We started from a 63-residue minibinder whose two helices lay against a retrotransposon gag domain-containing protein from Triticum urartu. The structures were models, and every effect on binding described here came from a computed interface score rather than an experiment.

Target: RSGNSRVDCPEFDGENPTGWKIRCEACFRIGGVDPSVWIDTAVVNFTGAAALWLEWSQAHVRSHNWDQFVAVVLENFGRTEFQQLLRKFSKLKQSGSVLEYAEQFNVAMHCLLAHHSSWDPLFFTTHFIDGLHSEIKVAVMLHRPKDLDTAVALAELQEEAVEMVRQEQESQVTARGLTSTARAGRFSARPPL

Starting binder: MSEEEIEERIAELNRILYELYEDMVEALDDGDDEEFDEYFDEFLETLDELDEVVEERRRRRRR

Computed backbone of the complex, before any changes:
Amino acid sequence: RSGNSRVDCPEFDGENPTGWKIRCEACFRIGGVDPSVWIDTAVVNFTGAAALWLEWSQAHVRSHNWDQFVAVVLENFGRTEFQQLLRKFSKLKQSGSVLEYAEQFNVAMHCLLAHHSSWDPLFFTTHFIDGLHSEIKVAVMLHRPKDLDTAVALAELQEEAVEMVRQEQESQVTARGLTSTARAGRFSARPPL
Amino acid sequence: MSEEEIEERIAELNRILYELYEDMVEALDDGDDEEFDEYFDEFLETLDELDEVVEERRRRRRR
């Protein structure tokens, strides 16, 4: 299939520059776009903050080739993106279920790992545990889990245990109420031994 | 560097990262954006060095 000038370039507004790079290169290769026009082709779809930055920096004119251009884009938006991801990560705490928190934490963690992959995995495990509700956190900490998957599994088990205790307490209250109602239909004296 | 020196450096860099992260969180809590940016710059530099040392370890283990 011919790769004429009908390439659907992804938009770039300054967010997710690493994802944008990957999608652009894939589109250019599939479409058979000549590398000499990759920069000019890509910048047509710069919008928002990226478009403003392009007007100010003139990076598309100053760069000699695609690799140099991408390096400048990643330097300008990749540092900011990583900083924002790190700020968001630092604020992430359990607000609902353990499963919901773990899913959010996994997404945030993998976003950070896409920028730098050499982090100590214990860093993430430690911060996951720190963000748990206090009643779950203490139980998980006592097991000293070595990885995130283990910490998540322990947190889910503890969440279930807390709910089981709550359900049992509610059943005891309901059973006492039902027992009192049933006894209202009899004389109130307890039988002697 | 020896394999032992590589592992010691990796451990040291991870300790520095933990400390810088805590400093960044404290700066965020204080609303001190300038202090946060300074620690973030150090955090990035430390991560870059860690990436290099981990890559060197990987190369040595293939030999």

From the binder's first helix, Y21 rested against the target's L86, F89, S90, F123 and H127. Along its second helix, F40, F43 and L47 gathered around the target's F82, while D51 hydrogen-bonded to H116 and S118 in a target loop. Each mutant was made from the running best and compared with it. All substitutions were in the binder, and residues numbered above 63 belong to the target.

We began with F to I at position 40 and D to G at 51, which were predicted to diminish binding sharply. Isoleucine kept Q83 and L86 but no longer reached R79 or F82, and glycine gave up both hydrogen bonds to the loop. Either loss could have mattered.

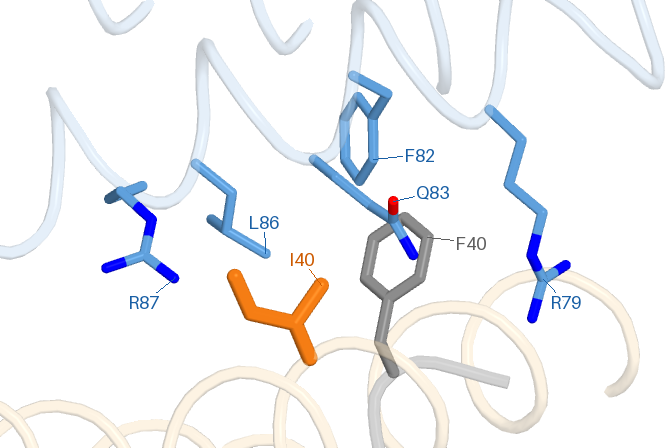
F to I at position 40 is shown near target R79, F82, Q83, L86 and R87, with the old side chain gray, the new one orange and target residues blue. Only one of the repeated predictions is pictured each time, with dashes for its possible hydrogen bonds; the discussion ignores those that don't recur across predictions.

Next came M to R at position 24, D to Y at 33, F to A at 36 and D to E at 41. This mutant was far inferior by the score and could not be placed reliably. Putting a charge where methionine had touched the greasy L86, and removing D33's salt bridge to R87, were plausible liabilities.

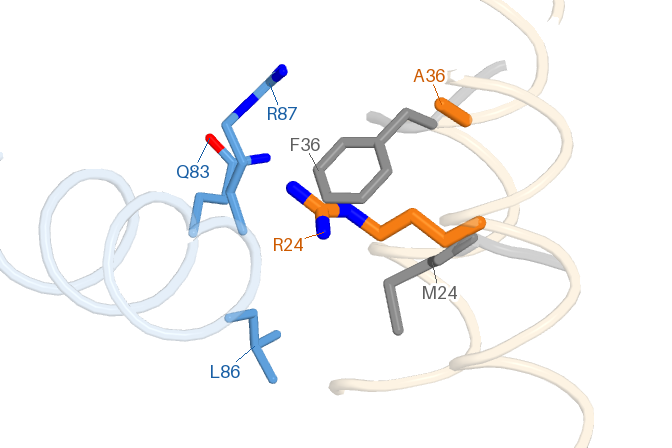
M to R at position 24 and F to A at 36, with target Q83, L86 and R87.

F to E at position 36, with L to N at 44, was predicted to boost binding. Glutamate stayed against R87 and added a salt bridge that phenylalanine could not make. Asparagine let go of R79, kept F82 and hydrogen-bonded to H116. Both seemed to suit the polar rim of the site, and the pair was carried forward as the running best.

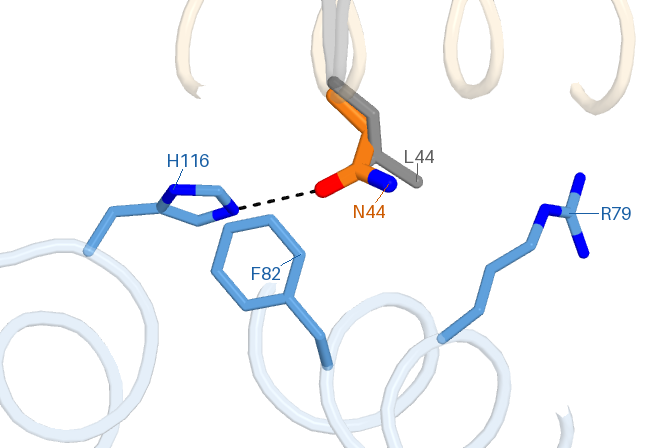
L to N at position 44, with target R79, F82 and H116.

We then tried Y to N at position 21, M to W at 24, L to D at 28 and V to N at 54, and the mutant was markedly inferior by the score. N21 hydrogen-bonded to S90 but lost L86, F89 and F123. Wider packing by W24 and salt bridges from D28 to R87 and K91 apparently could not make up for the missing ring.

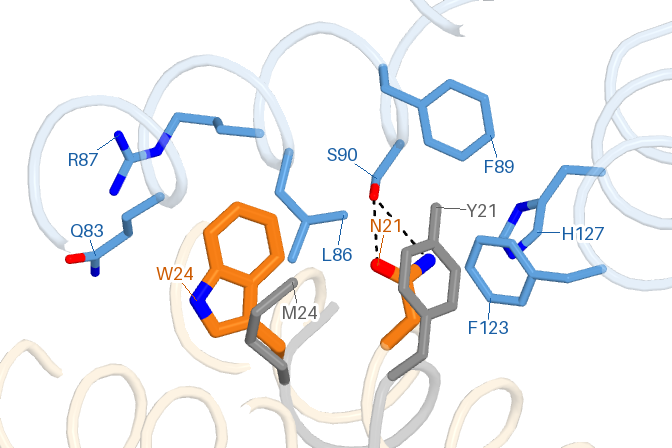
Y to N at position 21 and M to W at 24, with target L86, R87, F89, S90, F123 and H127.

Combining N to R at position 14, Y to T at 21, F to T at 40 and V to Y at 54 was predicted to diminish binding greatly. The binder moved, with R14 meeting the target's I30 and T21 the target's R23 and A26. Losing two central rings may have left too little to hold the original site.

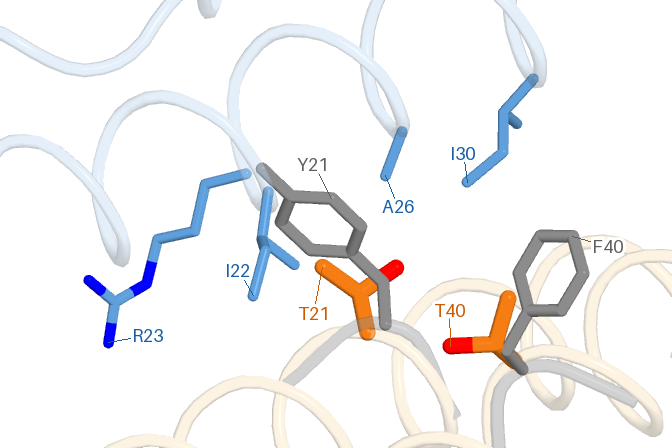
Y to T at position 21 and F to T at 40, with the old binder laid onto the new pose near target I22, R23, A26 and I30.

The mutant with Y to V at position 18, L to E at 28, F to T at 40 and V to H at 54 was far inferior by the score. Its placement was uncertain, so we could only suspect the loss of Y18's packing on F123 and T126, and of F40's on F82 and L86.

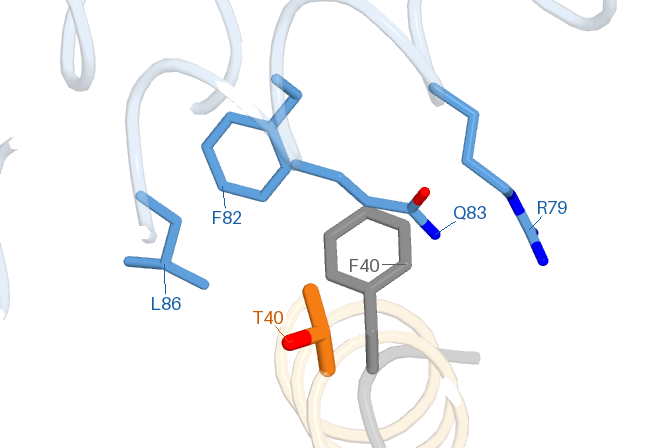
F to T at position 40, with target R79, F82, Q83 and L86.

L to Y at position 28 and F to H at 40 were predicted to diminish binding substantially. Tyrosine touched R87 and K91, as leucine had. Histidine kept F82 and Q83 and hydrogen-bonded to the backbone of R79, but left L86, perhaps exposing that hydrophobic side chain.

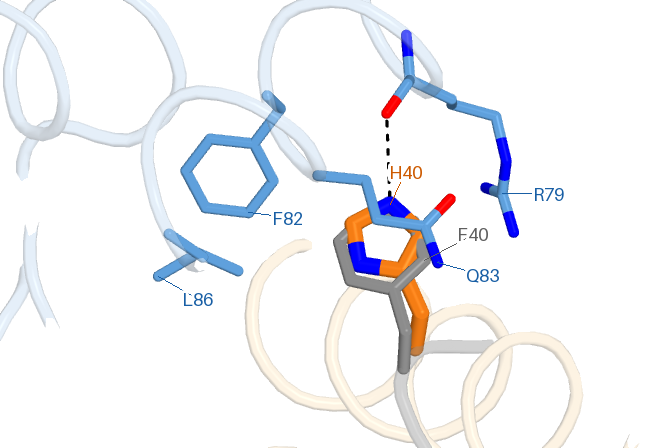
F to H at position 40, with target R79, F82, Q83 and L86.

With M to I at position 24, D to H at 37, D to N at 41 and F to Y at 43, the mutant was much inferior by the score. No dependable arrangement emerged. It had lost the acids that paired with R87 and R79, and added a hydroxyl to the ring facing F82, L86 and W119, either of which might have hurt.

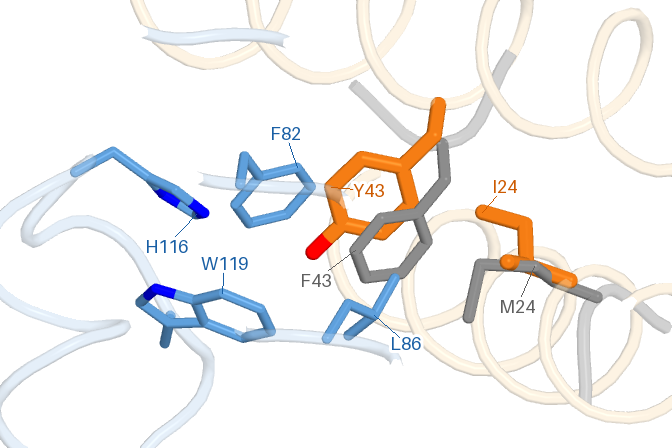
F to Y at position 43 and M to I at 24, with target F82, L86, H116 and W119.

Y to F at position 21, alongside F to V at 40, was predicted to diminish binding severely. F21 kept all five of tyrosine's partners, whereas V40 touched only Q83. That pointed to the short, branched valine, which left F82 and L86 less covered.

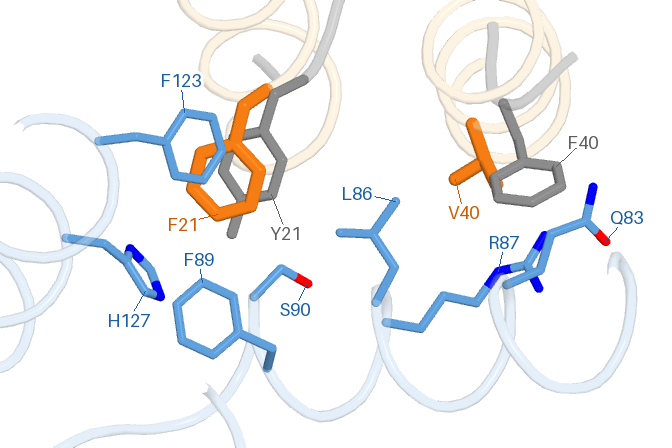
Y to F at position 21 and F to V at 40, with target Q83, L86, F89, S90, F123 and H127.

F to L at position 40 and L to I at 50 gave a mutant far inferior by the score, with no trustworthy model of the complex. Both substitutions preserved hydrophobicity, so shape may have counted, either where the flat ring had met F82 or where L50 had met S118.

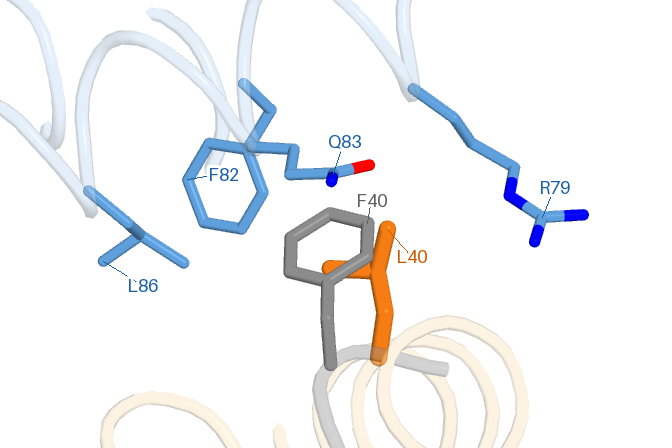
F to L at position 40, with target R79, F82, Q83 and L86.

We turned to Y to V at position 21 and L to Q at 47, which were predicted to diminish binding heavily. Valine retained only F123 and H127, and glutamine kept H116 but lost F82 and W119. Nonpolar packing thinned on both helices, which probably explained the drop.

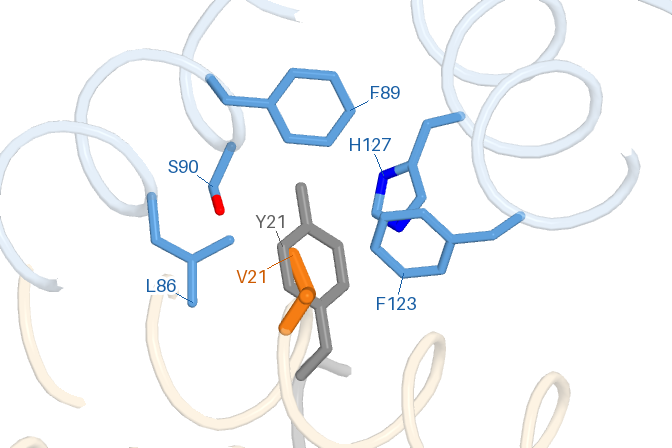
Y to V at position 21, with target L86, F89, S90, F123 and H127.

F to Y at position 40, with N to I at 44, was predicted to leave binding about the same. Tyrosine preserved the ring's four partners and added hydrogen bonds to the backbone of R79 and Q83, while isoleucine kept F82 but lost the bond to H116. Gains and losses may have cancelled, and the running best stayed.

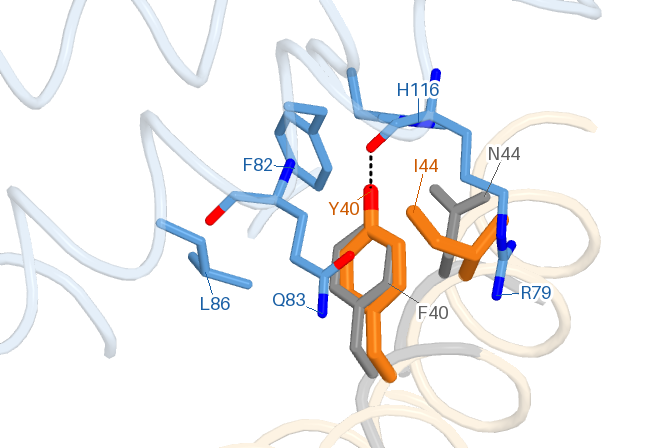
F to Y at position 40 and N to I at 44, with target R79, F82, Q83, L86 and H116.

Then came Y to F at position 21, M to F at 24, D to N at 37 and F to H at 40, a mutant superior by the score. F21 held the same partners, and F24 reached R87 as well as L86. N37 lost its salt bridge to R87 but kept its hydrogen bond to Q83, which E36 now bonded too. H40 again touched F82 and Q83 without L86, but this time F24 may have supplied the missing cover. No single substitution could take the credit, and all four entered the running best.

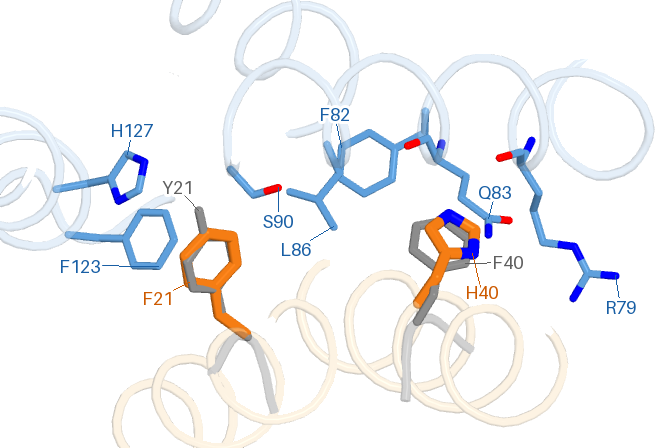
Y to F at position 21 and F to H at 40, with target F82, Q83, L86, S90, F123 and H127.

F to Y at both positions 21 and 24, F to N at 43 and D to S at 48 were predicted to diminish binding drastically, and left the binder's position unresolved. Tyrosine had served at 21 before and D48 had only grazed H116, so suspicion fell on the hydroxyl at 24 and especially the lost ring against F82, L86 and W119.

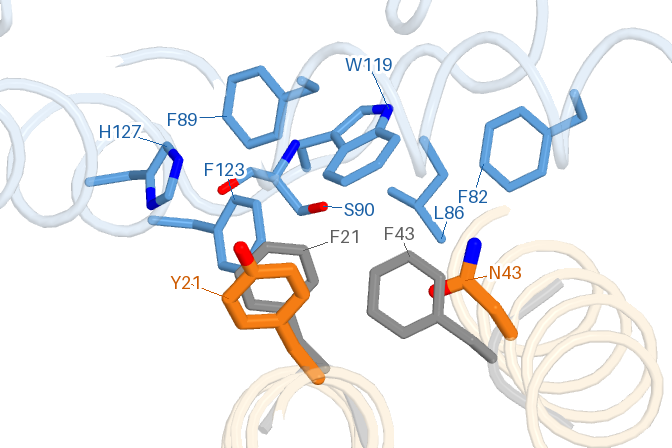
F to Y at position 21 and F to N at 43, laid onto the earlier design's pose beside target F82, L86, F89, W119 and F123.

L to Y at position 28, now with E to A at 34, was inferior by the score. Y28 kept R87 and K91, and position 34 had no lasting target contact either way. The contacts did not explain the decline, though both mutants carrying Y28 had now fallen short.

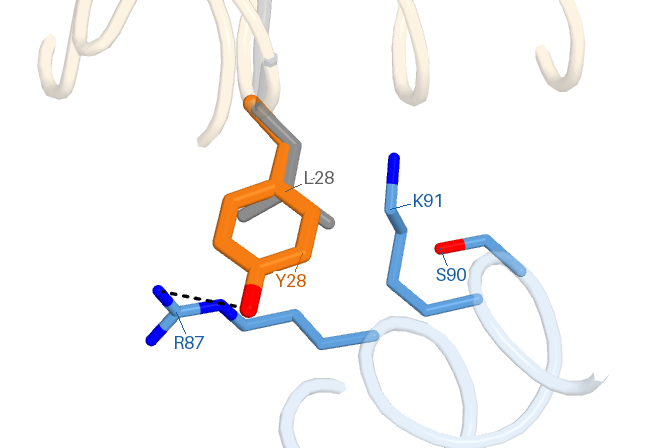
L to Y at position 28, with the old binder laid onto the new pose near target R87, S90 and K91.

F to V at position 43 and D to Q at 51 were predicted to diminish binding. Valine kept F82 but lost L86 and W119. Glutamine merely rested on S118, without aspartate's hydrogen bonds to that residue and H116. Both substitutions plausibly loosened the second helix's hold.

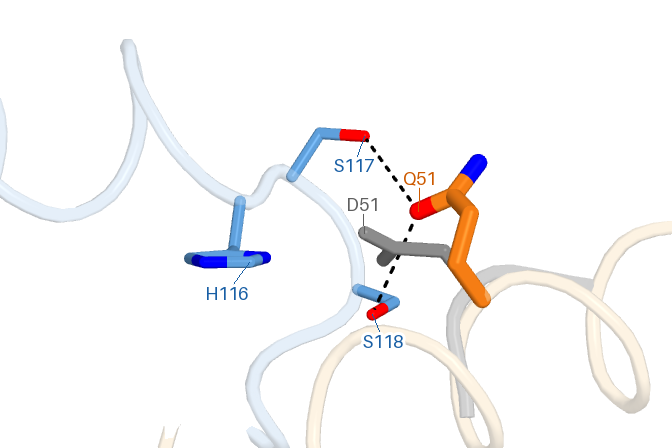
D to Q at position 51, with target H116, S117 and S118.

The overall best was therefore the design carrying F21, F24, E36, N37, H40 and N44. It was superior to the start by the score, and its interface was modelled with confidence.

Final binder: MSEEEIEERIAELNRILYELFEDFVEALDDGDDEEENEYHDEFNETLDELDEVVEERRRRRRR

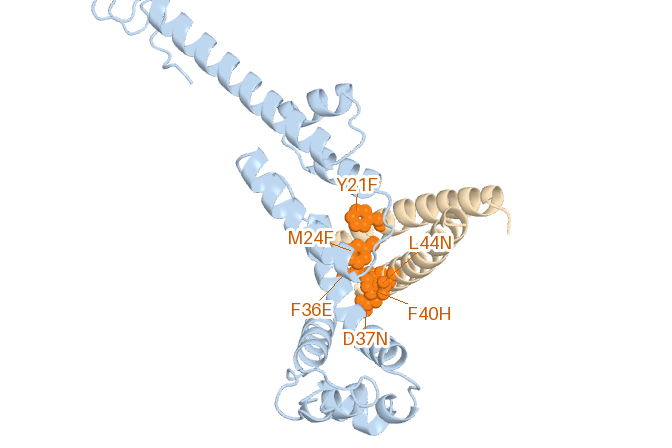
The whole final complex, with the target pale blue, the binder pale orange and side chains that differ from the start as orange spheres.

So what did this target want? With the caution that substitutions always came in groups, the predictions favored an aromatic core. That meant a ring at binder position 21 against F89, F123 and H127, F24 over L86, and F43 with L47 against F82 and W119. Position 40 took phenylalanine or tyrosine, or histidine in the company of F24.

Around that core, the predictions favored leucine at 28 and well-matched polar partners: E36 for R87, N37 for Q83, N44 for H116, and D51 for H116 and S118. They argued against small or non-aromatic side chains at 21, 40 and 43, against giving up D51's hydrogen bonds, and against trading central packing for extra polar contacts.